Nanobody mutations against a DUF3828 domain-containing protein

The target is a DUF3828 domain-containing protein: MRLNAIFLAMCFTVGGLSNALAAQTATELAKAFCQTRVEDNAAGTRNLLTPSLRDAVAEAENRNDAIAKANPDDKPPFGDGIPYQTYPDLAPVCEPGTVTDTDGRTLVEVSYKFPQTPEAGWTDRIAVLSTPEGWLIDDVLYEAPADQTEALTLRMVLESAFDD

The starting nanobody, numbered sequentially rather than by an antibody scheme: DVQLVESGGGLVHPGGSLRLSCAASGRSFITLNMGWFRQAPGKDREFVAAISFIGGRTYYADSVQGRFTISRDNDKNSVYLQMNSLKPEDTAVYYCAAGRGLYGIVSEEEYDYWGRGTQVTVSS

Co-folded model of the target and the binder:
């Protein structure tokens, strides 16, 4: 009898997880994002996006699937997935960093680290918005190459992948 | 369709330098990894250098590491190969290539578009 009551309490806790916790700060959102990246959890990443960015991702995925079906011998533009991070390597560590406000945008650094190979790491930034339902990701700003003045963004890549 | 045109090949003495250029046209350049491959007479085509479209990470064959530098200019839809300290072993036709993969960008199988090549001759 007492073991059955403990079981029911655990079931109620699991039921609560179906309602995603709203991030109360930009740093809390970046921690959640980092968790999805170290877990290779693209579906989890998608759930952290603004509706606008989520729709852009879904449109890109739909167009990618259409190209893949039409051209089965060629890799479509997103054949390796949506690039939520600069490099596709699965980092064991992802940590939030500096929060800045620039041009009406809040940017949070997210640093990918390889403790066994520290030189392999990189830092991206996520553009984040405060909404009544919590903080959400509106763009990913990739690491800028040393010889370029501006970094690409996820929105730019999603828009450019299908240009003629 | 992406079209690639190489230029900058020629004859040079050992120890000299050349800069190869590859102009891309057609689809958006900024979503393409760019690579250089070379083929010497009687040999298989081999990887030389590549640059990713996201982040601009560069990759080099061991035989050219420290002597060759790949770069890209997205505004000009161009990729470059600066070749320093050239050796007779560097004599080959050099090909520009473009592809869309995130992984394996040192493998020629990940490249769908190829230029016609430019001859580099290093003569002692």
């Amino acid at each position: 009898m007492r073991l059955n009551a403990i079981f029911l309490a655990m079931c109620f806790t699991v039921g609560g997880l179906s309602n995603a916790l709203a991030a109360q700060t930009a740093t809390e959102l970046a921690k959640a994002f980092c968790q999805t990246r170290v877990e290779d959890n693209a579906a989890g990443t998608r759930n952290l996006l603004t509706p606008s960015l989520r729709d852009a991702v879904a449109e890109a995925e739909n167009r990618n699937d259409a190209i893949a079906k039409a051209n089965p011998d060629d890799k479509p533009p997103f054949g390796d997935g949506i690039p939520y991070q600069t490099y596709p390597d699965l980092a064991p560590v992802c940590e939030p960093g500096t929060v800045t406000d620039t041009d009406g945008r809040t940017l949070v650094e997210v640093s990918y680290k390889f403790p066994q190979t520290p030189e392999a790491g990189w830092t991206d930034r996520i553009a984040v918005l405060s909404t009544p339902e919590g903080w959400l990701i509106d763009d990913v700003l990739y690491e800028a190459p040393a010889d370029q003045t501006e970094a690409l963004t996820l929105r730019m890549v999603l828009e450019s992948a299908f240009d003629d | 369709d992406v079209q690639l045109v190489e230029s900058g090949g020629g004859l040079v003495h050992p120890g000299g330098s050349l800069r190869l250029s590859c102009a891309a046209s057609g689809r958006s350049f900024i979503t393409l990894n760019m690579g250089w491959f070379r083929q010497a007479p009687g040999k298989d085509r081999e990887f030389v250098a590549a640059i990713s479209f996201i982040g601009g990470r560069t990759y080099y064959a061991d035989s050219v590491q420290g002597r060759f530098t790949i770069s890209r200019d997205n505004d000009k839809n161009s990729v470059y190969l600066q070749m320093n300290s050239l050796k007779p072993e560097d004599t080959a036709v050099y090909y520009c290539a473009a592809g869309r993969g995130l992984y394996g960008i040192v493998s020629e199988e990940e490249y769908d578009y190829w230029g016609r090549g430019t001859q580099v001759t290093v003569s002692s």

Every structure and binding outcome here is predicted from a computed complex, not measured.

1. The first candidate combines G55Q and R57V in CDR2. Binder G55 hydrogen-bonds through its backbone to target Y87, while R57 rests against that tyrosine and forms a salt bridge with target D89. Predicted binding is far weaker, so the starting design remains the incumbent. The model finds no reliable pose. Crowding at 55 or loss of the arginine could each be responsible.

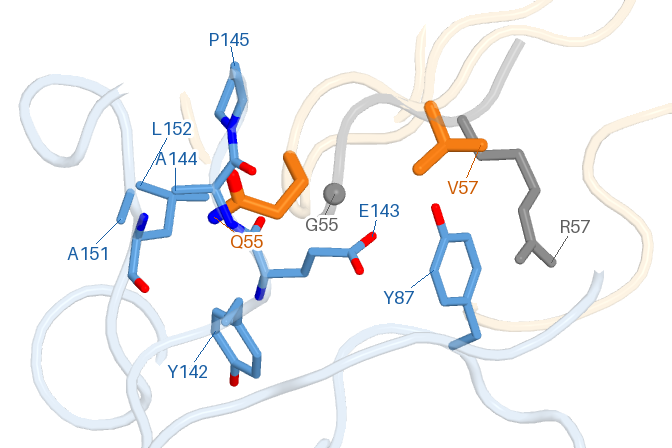
G55Q and R57V, with old side chains in gray, new ones in orange, and target residues including Y87, Y142 and E143 in blue. Dashes in these pictures mark polar contacts in a single prediction; only those that persist from model to model count as bonds in the text.

2. R57T alone replaces the arginine that touches target Y87 and D89. Predicted affinity is much lower, and the mutation is dropped. No dependable complex emerges, but threonine is probably too short to cover the tyrosine, and it has no charge to offer the aspartate.

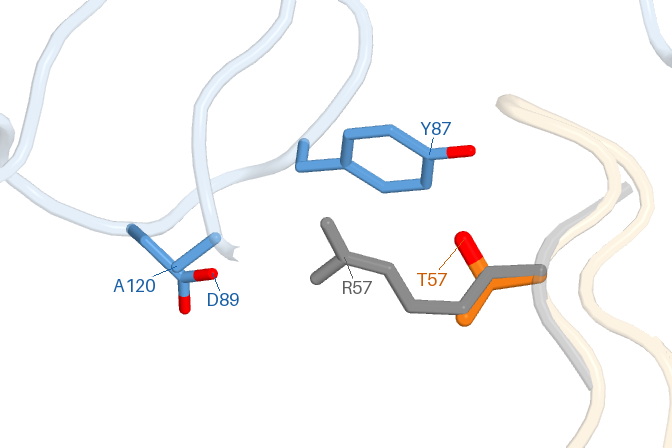
R57T, overlaid on the incumbent's pose, with target Y87, D89 and A120.

3. L102R changes a CDR3 leucine that lies against target D80 and P88 and hydrogen-bonds to D80 through its backbone. This candidate is predicted to bind better and becomes the incumbent. Arginine keeps those contacts, reaches target P83, and hydrogen-bonds to the backbone of target Q85 and T86. Its long stem likely stands in for leucine while its tip donates to the loop's carbonyls. Elsewhere, binder S28 engages target A161 and D163, while binder T31, F53 and E110 lose contacts.

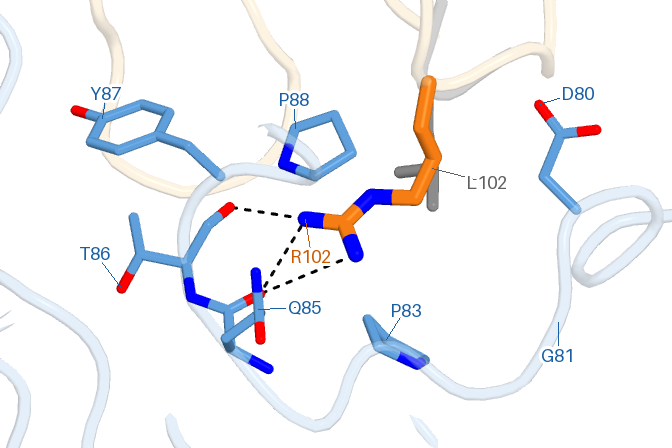
L102R with target D80, P83, Q85, T86 and P88.

4. Next come I54V and R57L. Binder I54 nestles against target P83, T86 and Y142. In this incumbent, binder R57 touches target Y87 and hydrogen-bonds to the backbone of target A120 and G121. The predicted effect is strongly negative, and neither is kept. The pose is uncertain. Losing the arginine may be enough, judging by R57T, so valine's own effect is unknown.

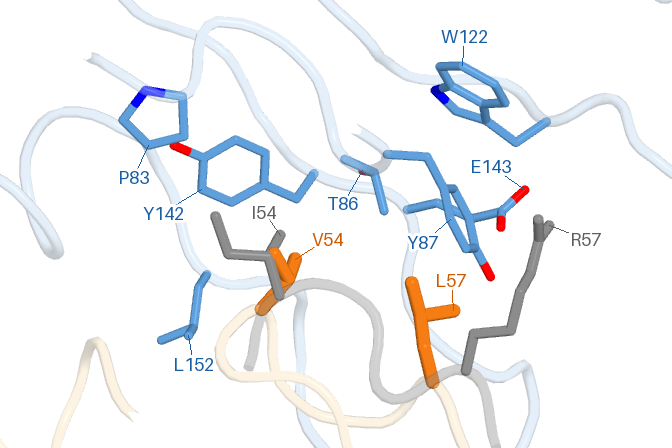
I54V and R57L with target P83, T86, Y87 and Y142.

5. R27I and R102S replace a CDR1 arginine touching target I67 and the CDR3 arginine bonded to target D80, Q85 and T86. Predicted affinity is lower, so the incumbent stays. Binder I27 only grazes target D163 and D164, and S102 retains just the backbone bond to target D80. The bond from binder G55 to target Y87 also disappears. Serine's short reach is a plausible cause, though R27I may contribute.

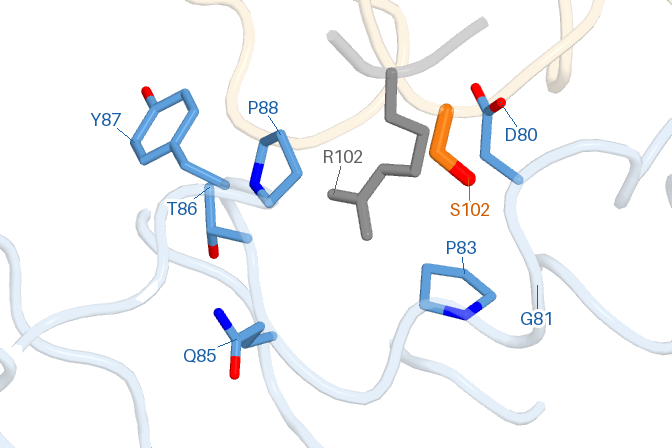
R102S with target D80, P83, Q85, T86 and P88.

6. S28M alters a CDR1 serine that sits against target A161 and hydrogen-bonds to the backbone of both A161 and D163. Predicted binding is essentially unchanged, and serine stays. Methionine touches both residues without the hydrogen bonds. Binder T31 gains contact with target V157 and S160, while binder R57 loses its bonds to the target backbone, so gains and losses may cancel.

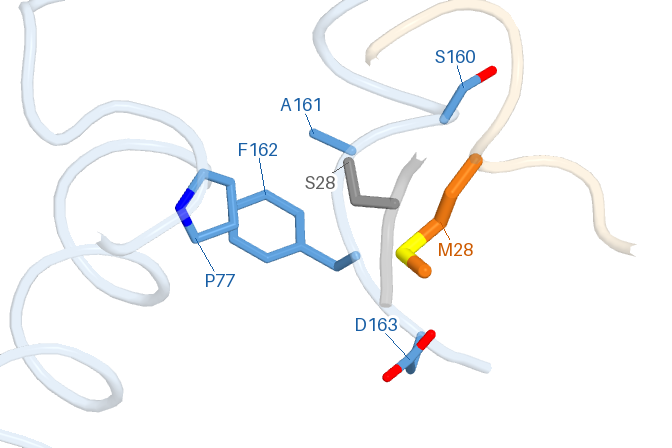
S28M with target S160, A161, F162 and D163.

7. L32Y changes a CDR1 residue with no consistent target contact. Predicted binding is improved, making this the incumbent. Tyrosine makes no lasting contact either, but binder T31 regains target S160, F53 regains target V157, and R57 recovers its salt bridge to target D89. Some other contacts go, including binder I30 with target L152. The larger ring may act indirectly, by adjusting how the loops sit.

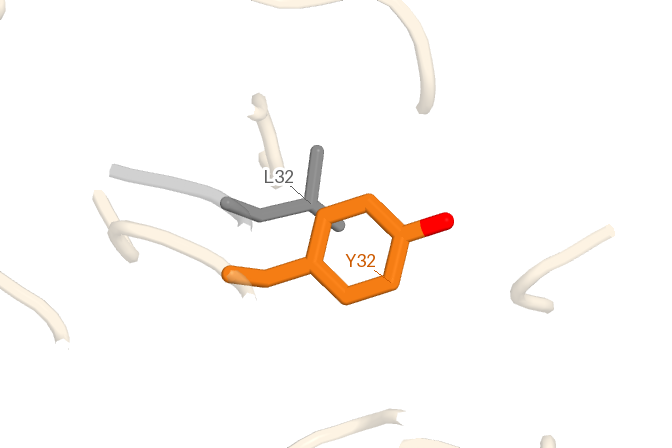
L32Y, with no target residue near enough to be drawn.

8. G55Y puts an aromatic ring on the glycine whose backbone bonds to target Y87. The candidate is predicted to bind far worse and is set aside. It cannot be placed with confidence. Glycine may be needed because space is tight, or because this turn uses backbone angles that other residues adopt poorly.

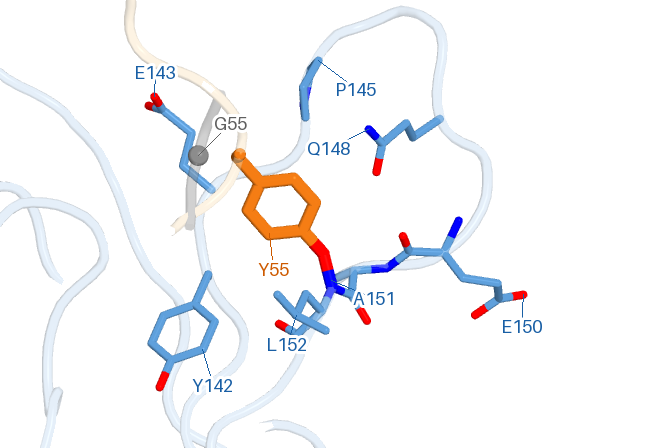
G55Y with target Y142, E143, P145 and Q148.

9. R27Y is paired with E110F. Binder R27 now touches target D163, and CDR3 residue E110 forms a salt bridge with target K75 while lying near the like-charged target D80. Predicted binding is greatly reduced, and both are discarded. No trustworthy pose results. Losing charge complementarity at either site could outweigh any relief from repulsion, but the mutations cannot be separated.

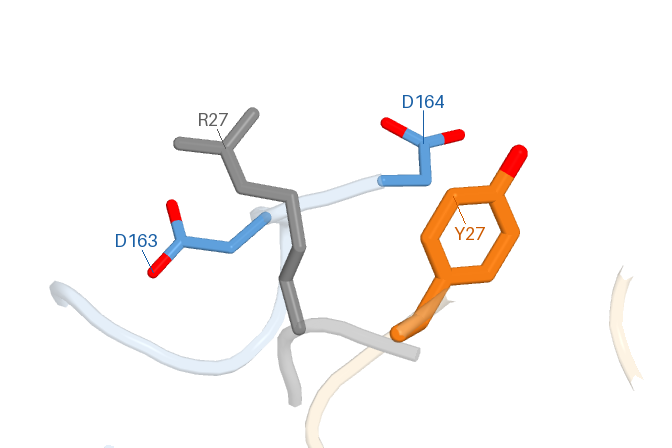
R27Y, overlaid on the incumbent's pose, with target D163 and D164.

10. G55I and R102S change the glycine bonded to target Y87 and the arginine spanning the target loop from D80 to P88. Predicted affinity is far lower, leaving the incumbent in place. The model settles on no clear arrangement. Branched isoleucine could strain the CDR2 turn, and serine likely cannot reach target Q85 and T86.

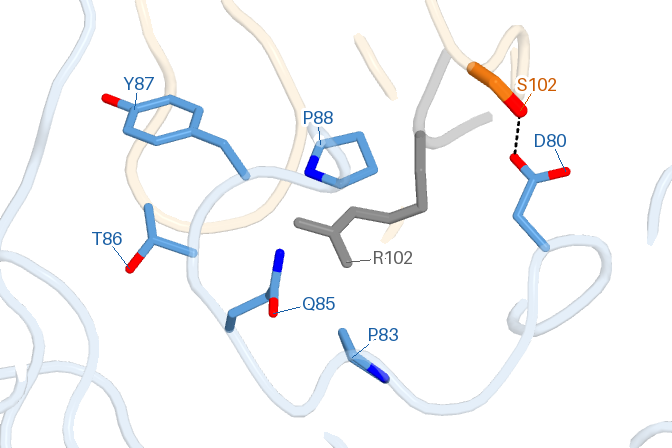
R102S with target D80, Q85, T86 and P88.

11. I30L and G55D alter a CDR1 isoleucine resting on target S160 and the glycine beside target Y87. The predicted effect is sharply negative, and neither is carried forward. There is no reliable pose to inspect. Given G55Y, replacing glycine is the likelier cause, and aspartate may also repel target E143, but I30L is not tested alone.

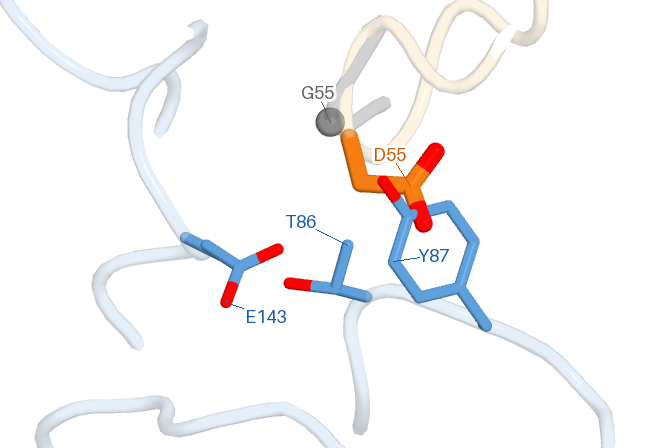
G55D, overlaid on the incumbent's pose, with target T86, Y87 and E143.

12. R100Y and R102L both fall in CDR3. Binder R100 touches target P77 and hydrogen-bonds to the backbone of target A161, while R102 bonds to that of target Q85 and T86. Predicted binding is much weaker, so both arginines stay. Tyrosine lies against target P76 and P77 without the A161 bond. Leucine keeps target D80 and P88 but gives up P83, Q85 and T86. Nonpolar contact seems a poor substitute for these hydrogen bonds, though each mutation's share is unclear.

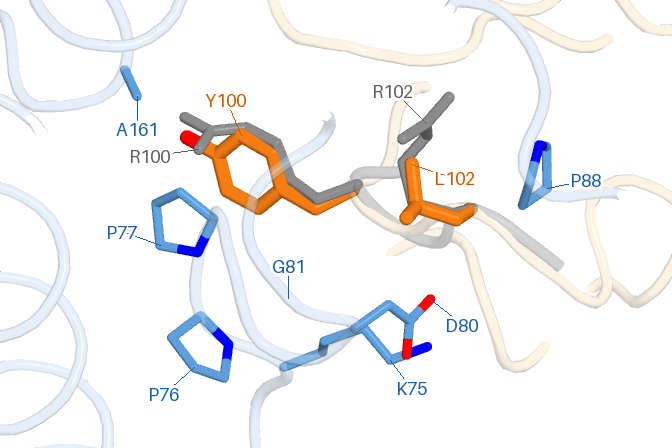
R100Y and R102L with target P76, P77, D80, P88 and A161.

13. R102S now appears alone, replacing the arginine that contacts target D80, P83, Q85, T86 and P88. This candidate is predicted to bind much worse and is dropped. Serine still touches target D80 and P88 and even adds a hydrogen bond to D80, but it misses the rest. Since leucine misses them too, arginine's advantage probably lies in carrying hydrogen-bond donors far enough into the loop.

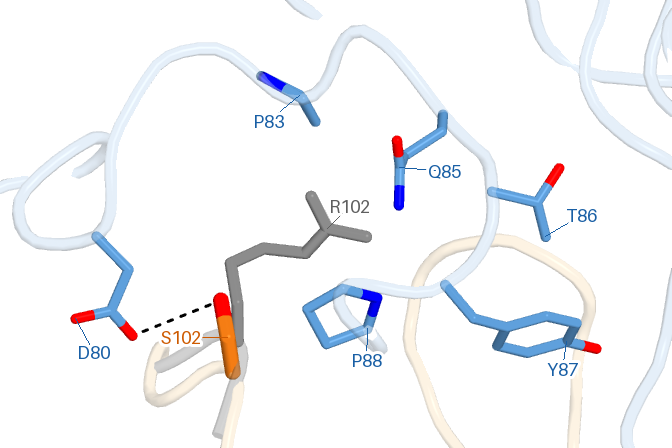
R102S with target D80, P83, Q85, T86 and P88.

14. G55K adds a flexible, positive side chain where the binder backbone meets target Y87. Predicted affinity is far lower, and glycine stays. No convincing pose forms, despite the acidic target E143 and E150 nearby. With tyrosine and lysine each disfavored alone, space or backbone geometry is a likelier constraint than charge.

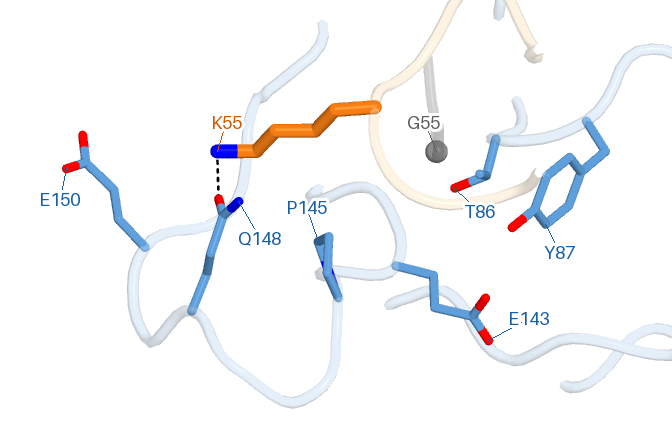
G55K with target Y87, E143, P145 and E150.

15. S52A and I105L change a CDR2 serine that only brushes target Y87 and a CDR3 isoleucine with no persistent target contact. The predicted effect is positive, and both join the incumbent. Neither new residue steadily touches the target, and binder R102 loses its contact with target P83. The contacts do not explain the gain, and neither mutation can be credited separately.

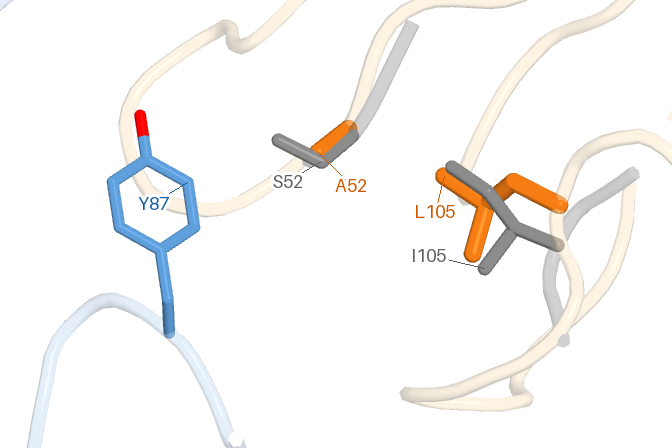
S52A and I105L with target Y87.

16. G99Q adds a side chain near the start of CDR3, where glycine has no regular target contact. Predicted binding is stronger, and the mutation is kept. Glutamine makes no steady contact either, although binder S28 gains contact with target A161. It might stiffen or support the loop, but the contacts offer little evidence for that.

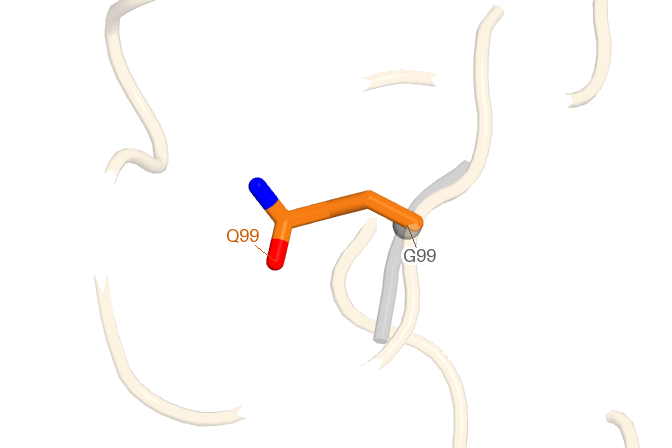
G99Q, with no target residue near enough to be drawn.

The best design overall carries L32Y, S52A, G99Q, L102R and I105L, and its predicted binding is far stronger than that of the starting nanobody.

Final sequence: DVQLVESGGGLVHPGGSLRLSCAASGRSFITYNMGWFRQAPGKDREFVAAIAFIGGRTYYADSVQGRFTISRDNDKNSVYLQMNSLKPEDTAVYYCAAQRGRYGLVSEEEYDYWGRGTQVTVSS

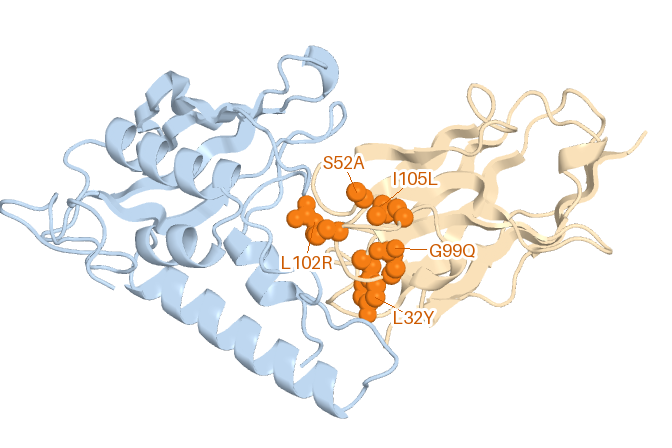
The final complex, with the target in pale blue, the binder in pale orange, and side chains that differ from the start as orange spheres.

For this target, the predictions favor long, hydrogen-bonding side chains along the loop from target D80 to D89. Binder R102 reaches the backbone of target Q85 and T86, and binder R57 covers target Y87 while pairing with D89. Binder position 55 favors glycine, since every candidate replacing it has much lower predicted affinity.

Other positions support the modelled interface but are not tested individually. Nonpolar or aromatic side chains sit at binder F53 (against target V157), I54 (target P83, T86 and Y142) and Y103 (target D80 and P88). Binder R100 links the target's K75 to P77 stretch with A161, and binder E110 supplies a negative charge for target K75. CDR1 lines the target from V157 to D163, with binder position 28 accepting serine or methionine.

The predictions argue against adding a side chain at binder 55 or shortening the arginines at 57 and 102 and, less certainly, against trading the other charged contacts for aromatics. With those residues preserved, they favor exploring loop positions just outside the interface, where the remaining gains arise.